Target, the sulfur carrier subunit of molybdopterin synthase from an unclassified Chloroflexota bacterium (possibly one domain of it): MSRVNVRLHGVFSDFAGGARSTTVDASTVGAAIDALARRFPSLRERLRDEHGRLREHIGVFARGEEIQHAGGESQAVADGDTVHIVPAMSGGG

Starting nanobody: EVQLVESGGGLVQAGESLRLSCAASGSSISDDVAGWYRQPPGKQREGVAAIFPDGDTWYAESVKGRFAISKANAKNTVYLQMNSLRPEDTAVYYCKVLKGDVHYWGQGTQVTVSS

The site took in the target's strand residues His9, Phe61 and His84, a loop bearing Glu65, and the tail from Pro87 onward. In the starting design, the nanobody's CDR1 and CDR2 met His9, CDR2 also covered Phe61 and His84, and CDR3 lay along Pro87 and Met89. Framework Lys64 formed a salt bridge with the target's Glu65. Residues are numbered sequentially along each chain, not by an antibody scheme. All structures and binding outcomes here were computed, and none was checked by experiment.

The first round tried D56N in CDR2, where Asp56 lay against the target's His84 and hydrogen-bonded to it. Predicted affinity fell. The variant could not be placed reliably on the target. Asparagine has much the same shape but no charge, so the histidine probably favored a carboxylate partner.

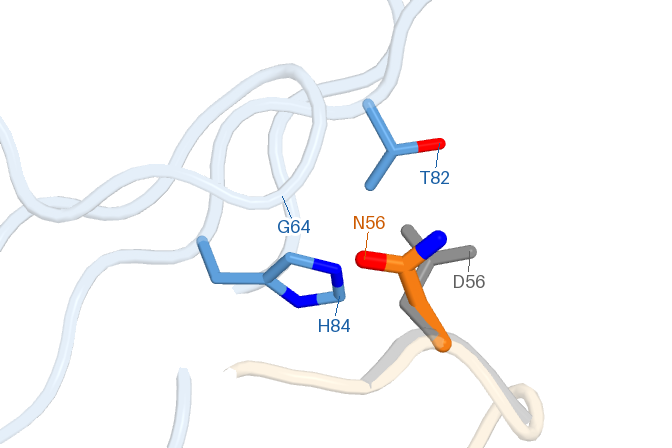
D56N overlaid on the earlier pose near the target's Gly64, Thr82 and His84, with the old side chain gray, the new one orange and target residues blue. The close-ups each come from a single predicted structure, whose polar contacts are dashed; the text follows the consensus of the predictions, so the two can differ.

Round 2 made the substitution H103D in CDR3, replacing a histidine that rested on the target's Met89. It was predicted to be helpful and became the running best. Asp103 only grazed Met89, so the contacts did not explain the gain.

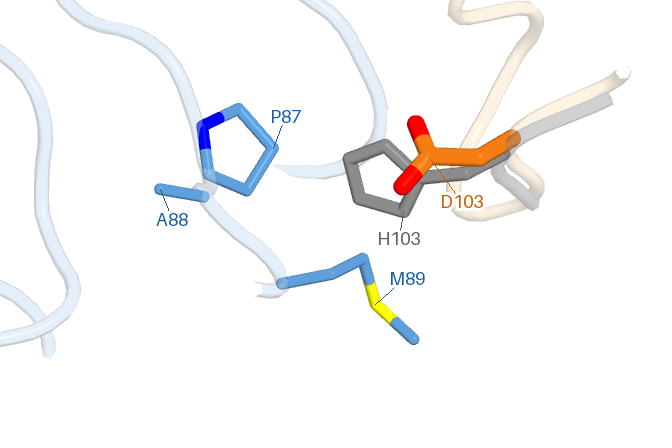
H103D beside the target's Pro87, Ala88 and Met89.

Round 3 paired K96N with G100M, both in CDR3. Lys96 had hydrogen-bonded to the backbone of the target's Gly93, and Gly100 had made a backbone-to-backbone hydrogen bond with the target's Val11. The pair was expected to reduce affinity and was dropped. No dependable pose emerged. Asparagine may have been too short to reach Gly93, but the two effects could not be separated.

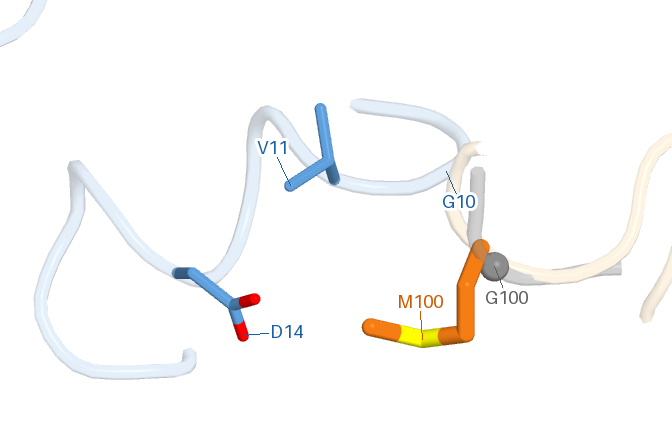
G100M near the target's Gly10, Val11 and Asp14.

In round 4, P53Y in CDR2 came with D103L. Pro53 had touched only His9 on the target, and Asp103 had brushed Met89. Predicted affinity rose sharply, and both substitutions were carried forward. Tyr53 lay against the target's Arg7, His9 and Arg20 and hydrogen-bonded to the backbones of Leu8 and Arg20, while Leu103 just reached Ala88. An aromatic ring suits the flat faces of arginine and histidine, making tyrosine the likelier contributor, although this round did not isolate it.

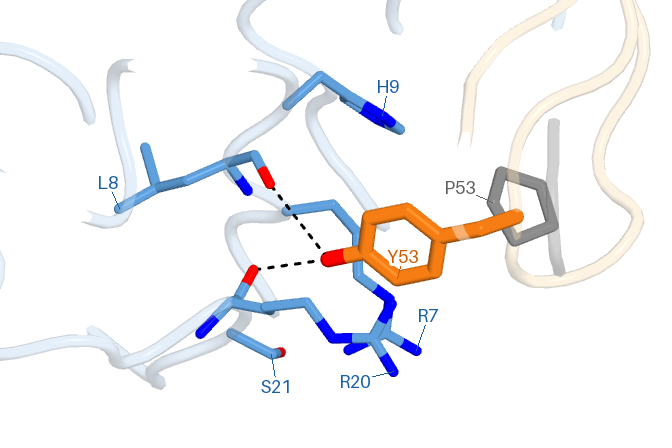
P53Y among the target's Arg7, Leu8, His9 and Arg20.

Round 5 combined F52L and D54W in CDR2. Phe52 had nestled against the target's His9, Phe61 and His84, and Asp54 had formed a salt bridge with its Arg7. This variant was predicted to bind much worse, and its position on the target was uncertain. Losing either the aromatic contacts or the charge pair could have been responsible.

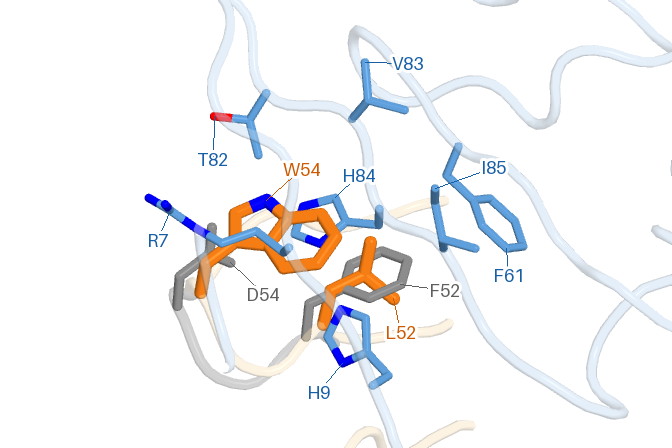
F52L and D54W overlaid on the earlier pose, by the target's Arg7, His9, Phe61 and His84.

Round 6 tested F52L alone, removing the ring from the same three target residues while keeping Asp54. The substitution was predicted to be very harmful. Again no pose was convincing, so this change sufficed for a large loss. Leucine is hydrophobic too, but probably could not replace a broad, flat ring among three aromatic neighbors.

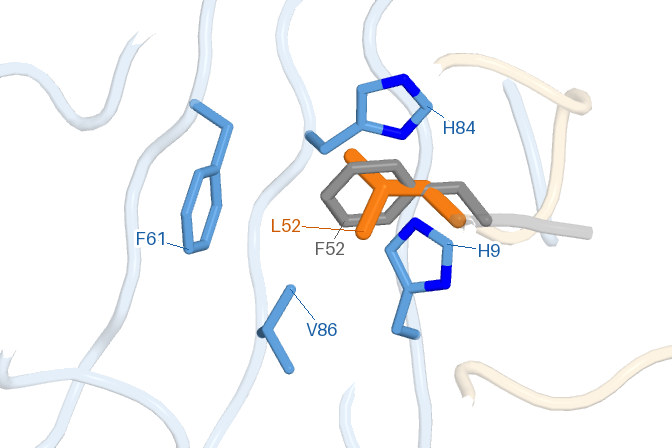
F52L overlaid on the earlier pose, facing the target's His9, Phe61, His84 and Val86.

Round 7 introduced G100Y, at the CDR3 glycine whose backbone bonded to the target's Val11. It was expected to enhance affinity and joined the running best. Tyr100 kept that bond, leaned on the target's Val11 and Asp14, and hydrogen-bonded to Asp14. The side chain apparently added surface and a polar anchor without disturbing the backbone pairing.

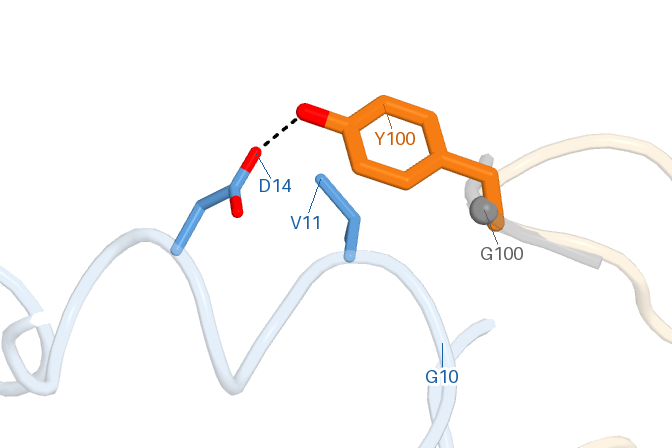
G100Y beside the target's Gly10, Val11 and Asp14.

Round 8 turned to CDR1 with V33Y, where Val33 had sat against the target's His9. The variant was predicted to bind better and became the running best. Tyr33 reached the target's Val86 and Met89 and hydrogen-bonded to the Gly93 backbone. Nearby, the binder's Asp32 settled against the target's His9, bonding to it and to the Gly10 backbone, while the binder's Asp31 lost its salt bridge with Arg20. The gain plausibly came from both the tyrosine's hold on the tail and the new Asp32 contacts.

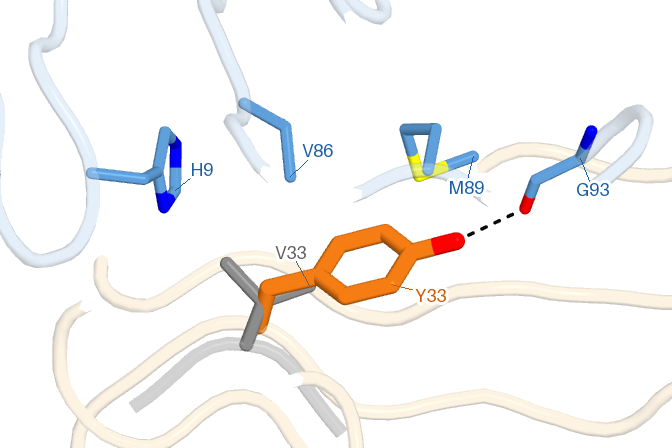
V33Y with the target's His9, Val86, Met89 and Gly93.

Round 9 was the reversion Y53P, taking away the tyrosine that spanned the target's Arg7, His9 and Arg20 and bonded to two backbone sites. Predicted affinity fell steeply. Proline touched only His9, and the binder's Asp32 lost its hold on the target's His9 and Gly10, although Asp31 regained its salt bridge. This isolated the value of Tyr53 and suggested that it also helped position CDR1.

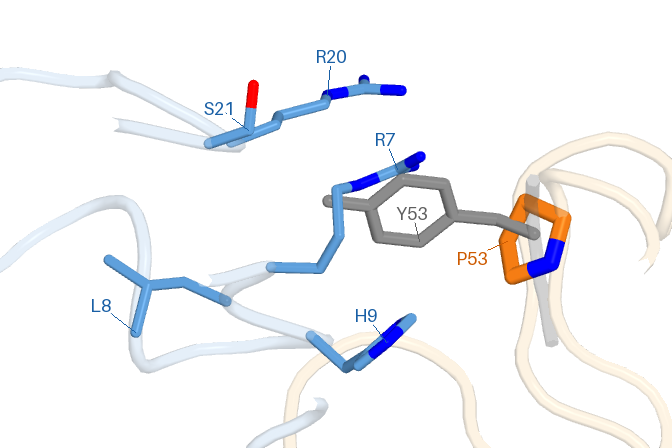
Y53P near the target's Arg7, Leu8, His9 and Arg20.

Round 10 tried Y33Q, replacing the ring that met the target's Val86, Met89 and Gly93. The variant was predicted to bind far worse. It adopted a different pose, with Gln33 touching and hydrogen-bonding to the target's Glu66. A flexible polar side chain was probably a poor match for the hydrophobic valine and methionine.

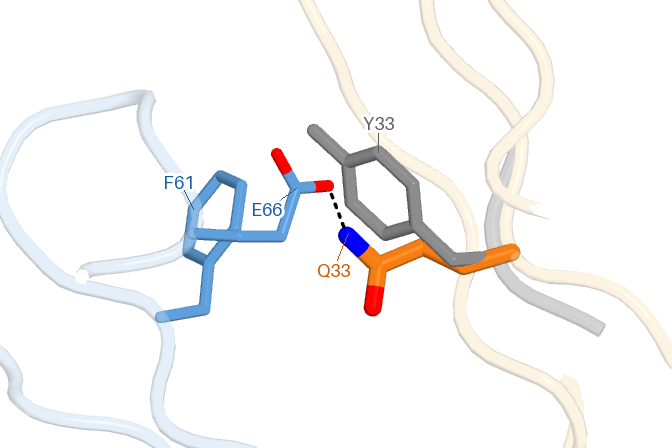
Y33Q near the target's Phe61 and Glu66, with the earlier binder overlaid on the new pose.

Round 11 joined D32H to Y100F. Asp32 had bonded to the target's His9 and Gly10 and formed a salt bridge with Arg20, while Tyr100 had engaged Val11 and Asp14. Together they were expected to reduce affinity greatly, and no trustworthy complex was obtained. One removed a negative charge and the other a hydroxyl able to bond to Asp14, so either might have mattered.

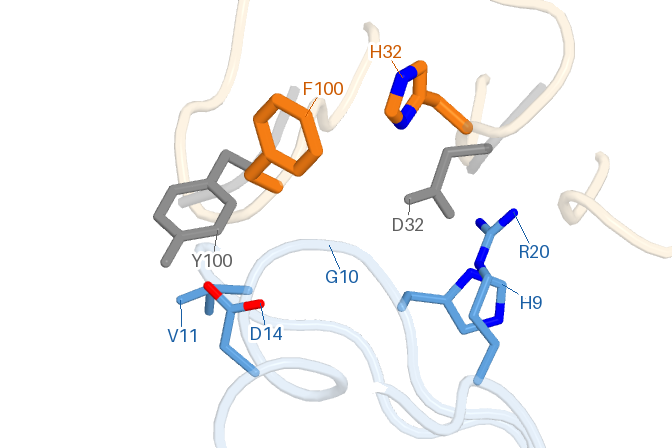
D32H and Y100F overlaid on the earlier pose, near the target's His9, Val11, Asp14 and Arg20.

In round 12, V102L lengthened a CDR3 residue that had only skimmed the target's Ala88. Predicted affinity dropped a long way. Leu102 made no lasting target contact, and the binder's Lys96 lost its bond to the target's Gly93, though Asp54 gained contact with Arg7. Valine may have mattered mainly by supporting the shape of CDR3.

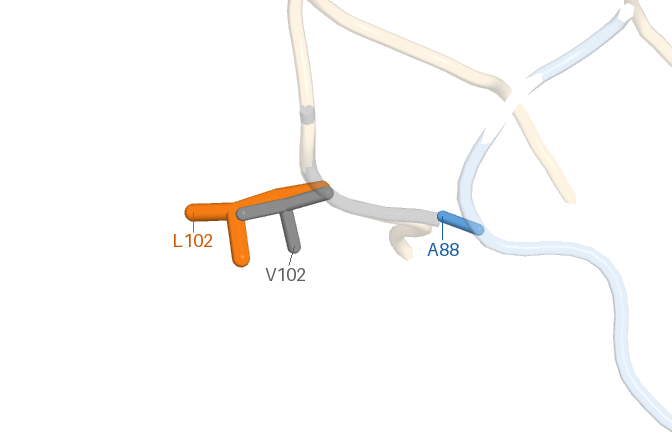
V102L near the target's Ala88.

Round 13 brought together D31S and D56G. Asp31 had been in faint contact with the target's Arg20, and Asp56 still bonded to His84. The combination was predicted to be strongly harmful, leaving the binding mode unresolved. Losing Asp56 was the likelier cause given round 1, but a role for D31S could not be excluded.

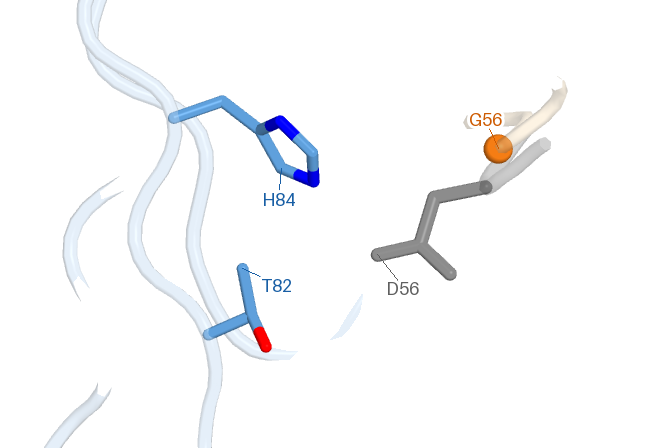
D56G near the target's Thr82 and His84.

Round 14 applied Y33I and Y53F to the tyrosines that held the target's tail and its Arg7, His9 and Arg20 patch, respectively. This design was predicted to bind much worse. Ile33 touched the target's His9 and Val86 but missed Met89 and Gly93. Phe53 kept the ring contacts without the backbone bonds, and the binder's Asp32 let go of His9 and Gly10. The lost hydrogen bonds probably mattered, though neither substitution could be blamed alone.

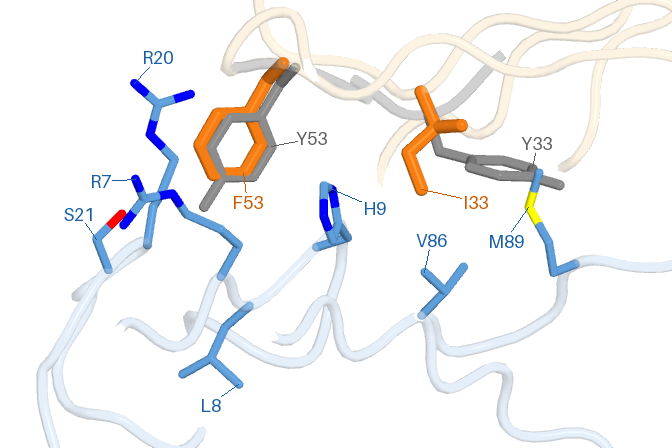
Y33I and Y53F with the target's Arg7, His9, Arg20, Val86 and Met89.

Round 15 made L98M in CDR3, where leucine lay against the target's His9 and Pro87. Predicted affinity fell substantially. Met98 kept Pro87 but traded His9 for Val86, and the binder's Asp32 again lost His9 and Gly10 as Asp31 paired with Arg20. Branched leucine may have buttressed the arrangement around the target's His9 better than flexible methionine.

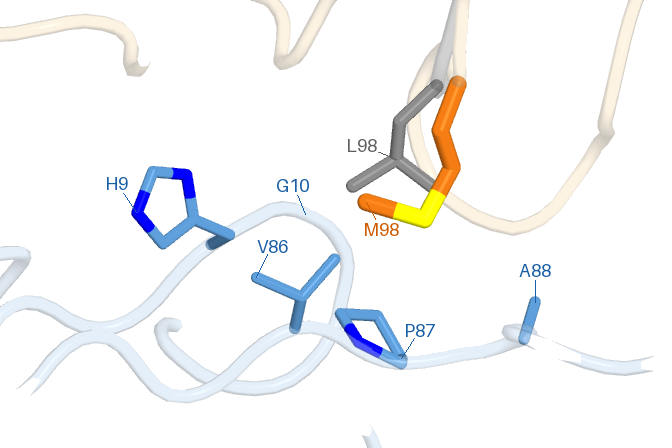
L98M beside the target's His9, Val86 and Pro87.

Round 16 coupled Y53P with L103N. Tyr53 had held the target's Arg7, Leu8, His9 and Arg20, whereas Leu103 had scarcely reached Ala88. The pair was expected to reduce affinity markedly. The pose shifted, with Pro53 touching Arg7 and His9 and the binder's Asp32 parting from His9 and Gly10. Asn103 bonded to the target's Ala88 backbone, which evidently did not make up for the tyrosine.

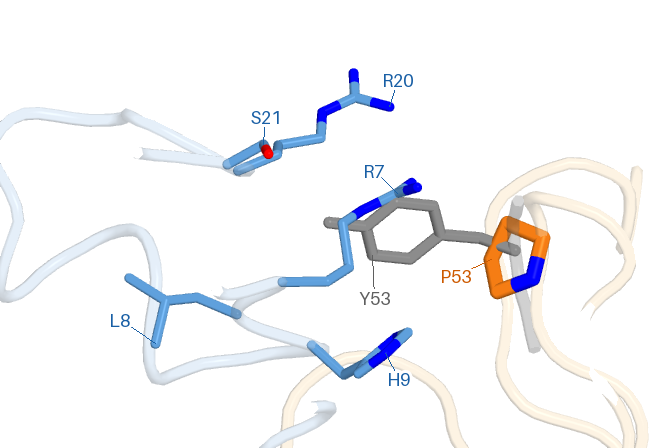
Y53P by the target's Arg7, Leu8, His9 and Arg20.

Round 17 put Y53N at that same CDR2 tyrosine, with its ring contacts and two bonds to the target's backbone. The substitution was predicted to be severely harmful, and no credible pose was found. Asparagine can hydrogen-bond, but likely lacked the reach and flat surface to bridge this patch.

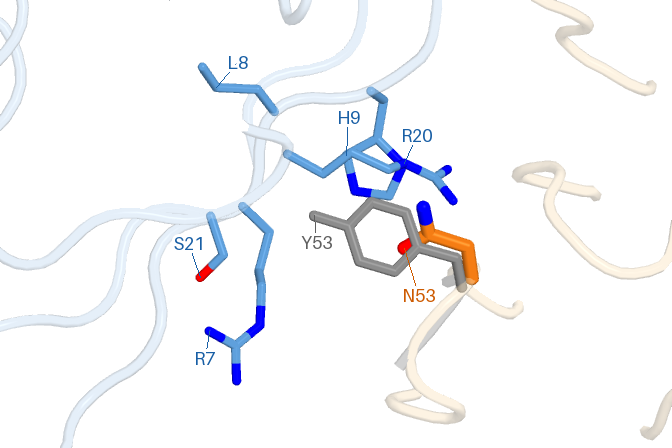
Y53N overlaid on the earlier pose, near the target's Arg7, Leu8, His9 and Arg20.

Round 18 changed two adjacent rings with F52L and Y53Q. Phe52 had contacted the target's His9, Phe61, His84 and Val86, and Tyr53 the neighboring arginine patch. Predicted affinity fell heavily, and the complex could not be modelled with confidence. Since F52L had been damaging alone, little could be inferred about glutamine.

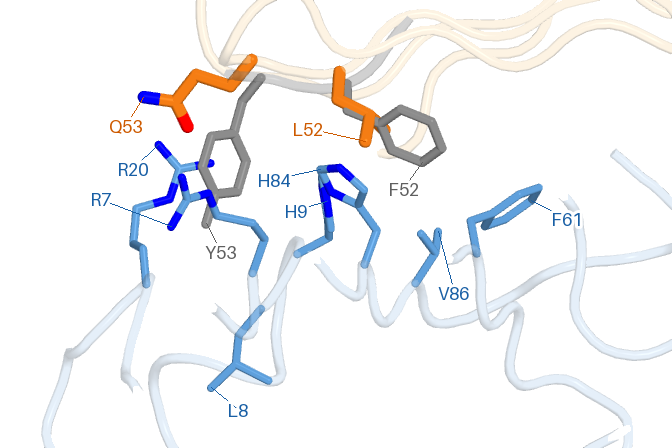
F52L and Y53Q overlaid on the earlier pose, by the target's Arg7, His9, Arg20, Phe61 and His84.

Round 19 tried Y100L, replacing the tyrosine that lay on the target's Val11 and Asp14 and bonded to both. The variant was predicted to bind far worse and had no well-defined pose. Leucine could not bond to Asp14 through its side chain, but neither could the original glycine, so its branched bulk may also have fitted poorly.

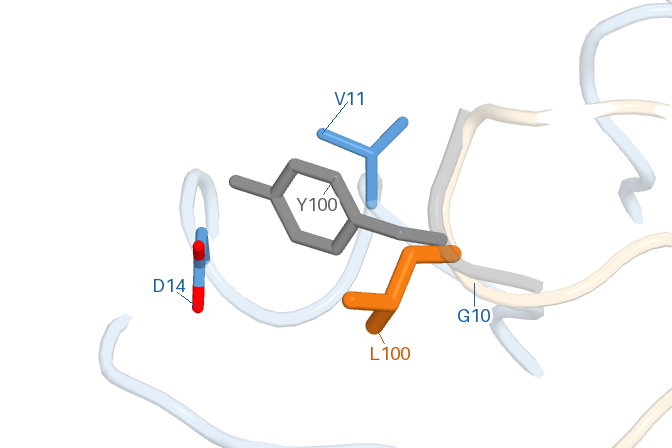
Y100L overlaid on the earlier pose, near the target's Gly10, Val11 and Asp14.

The best design overall came from round 8 and carried V33Y, P53Y, G100Y and H103L. It had a confidently modelled interface and was predicted to bind far better than the starting nanobody.

Final sequence: EVQLVESGGGLVQAGESLRLSCAASGSSISDDYAGWYRQPPGKQREGVAAIFYDGDTWYAESVKGRFAISKANAKNTVYLQMNSLRPEDTAVYYCKVLKYDVLYWGQGTQVTVSS

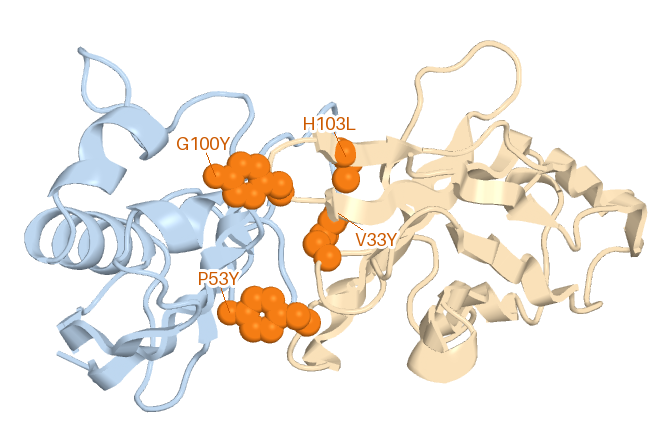
The final complex, with the target pale blue, the binder pale orange and side chains that differ from the start as orange spheres.

For this target, the predictions favored aromatic side chains backed by well-placed hydrogen bonds. Binder Phe52 filled the space among the target's His9, Phe61, His84 and Val86. Tyrosines supplied both a ring and a hydroxyl at three binder positions: 53 against the target's Arg7, His9 and Arg20, 33 against its Val86, Met89 and Gly93, and 100 against its Val11 and Asp14.

Around these, the predictions favored keeping Asp56 opposite the target's His84, Leu98 against its His9 and Pro87, and Val102 within CDR3. The binder's Asp32, Asp54, Lys64 and Lys96 also made polar contacts in the final model, though none was tested alone, and position 103 showed no clear requirement. The changes to avoid were swapping the rings for aliphatic or amide side chains, neutralizing Asp56, and even conservative substitutions at 98 and 102. Several designs with much lower predicted affinity shared one sign: the binder's Asp32 had lost contact with the target's His9 and Gly10.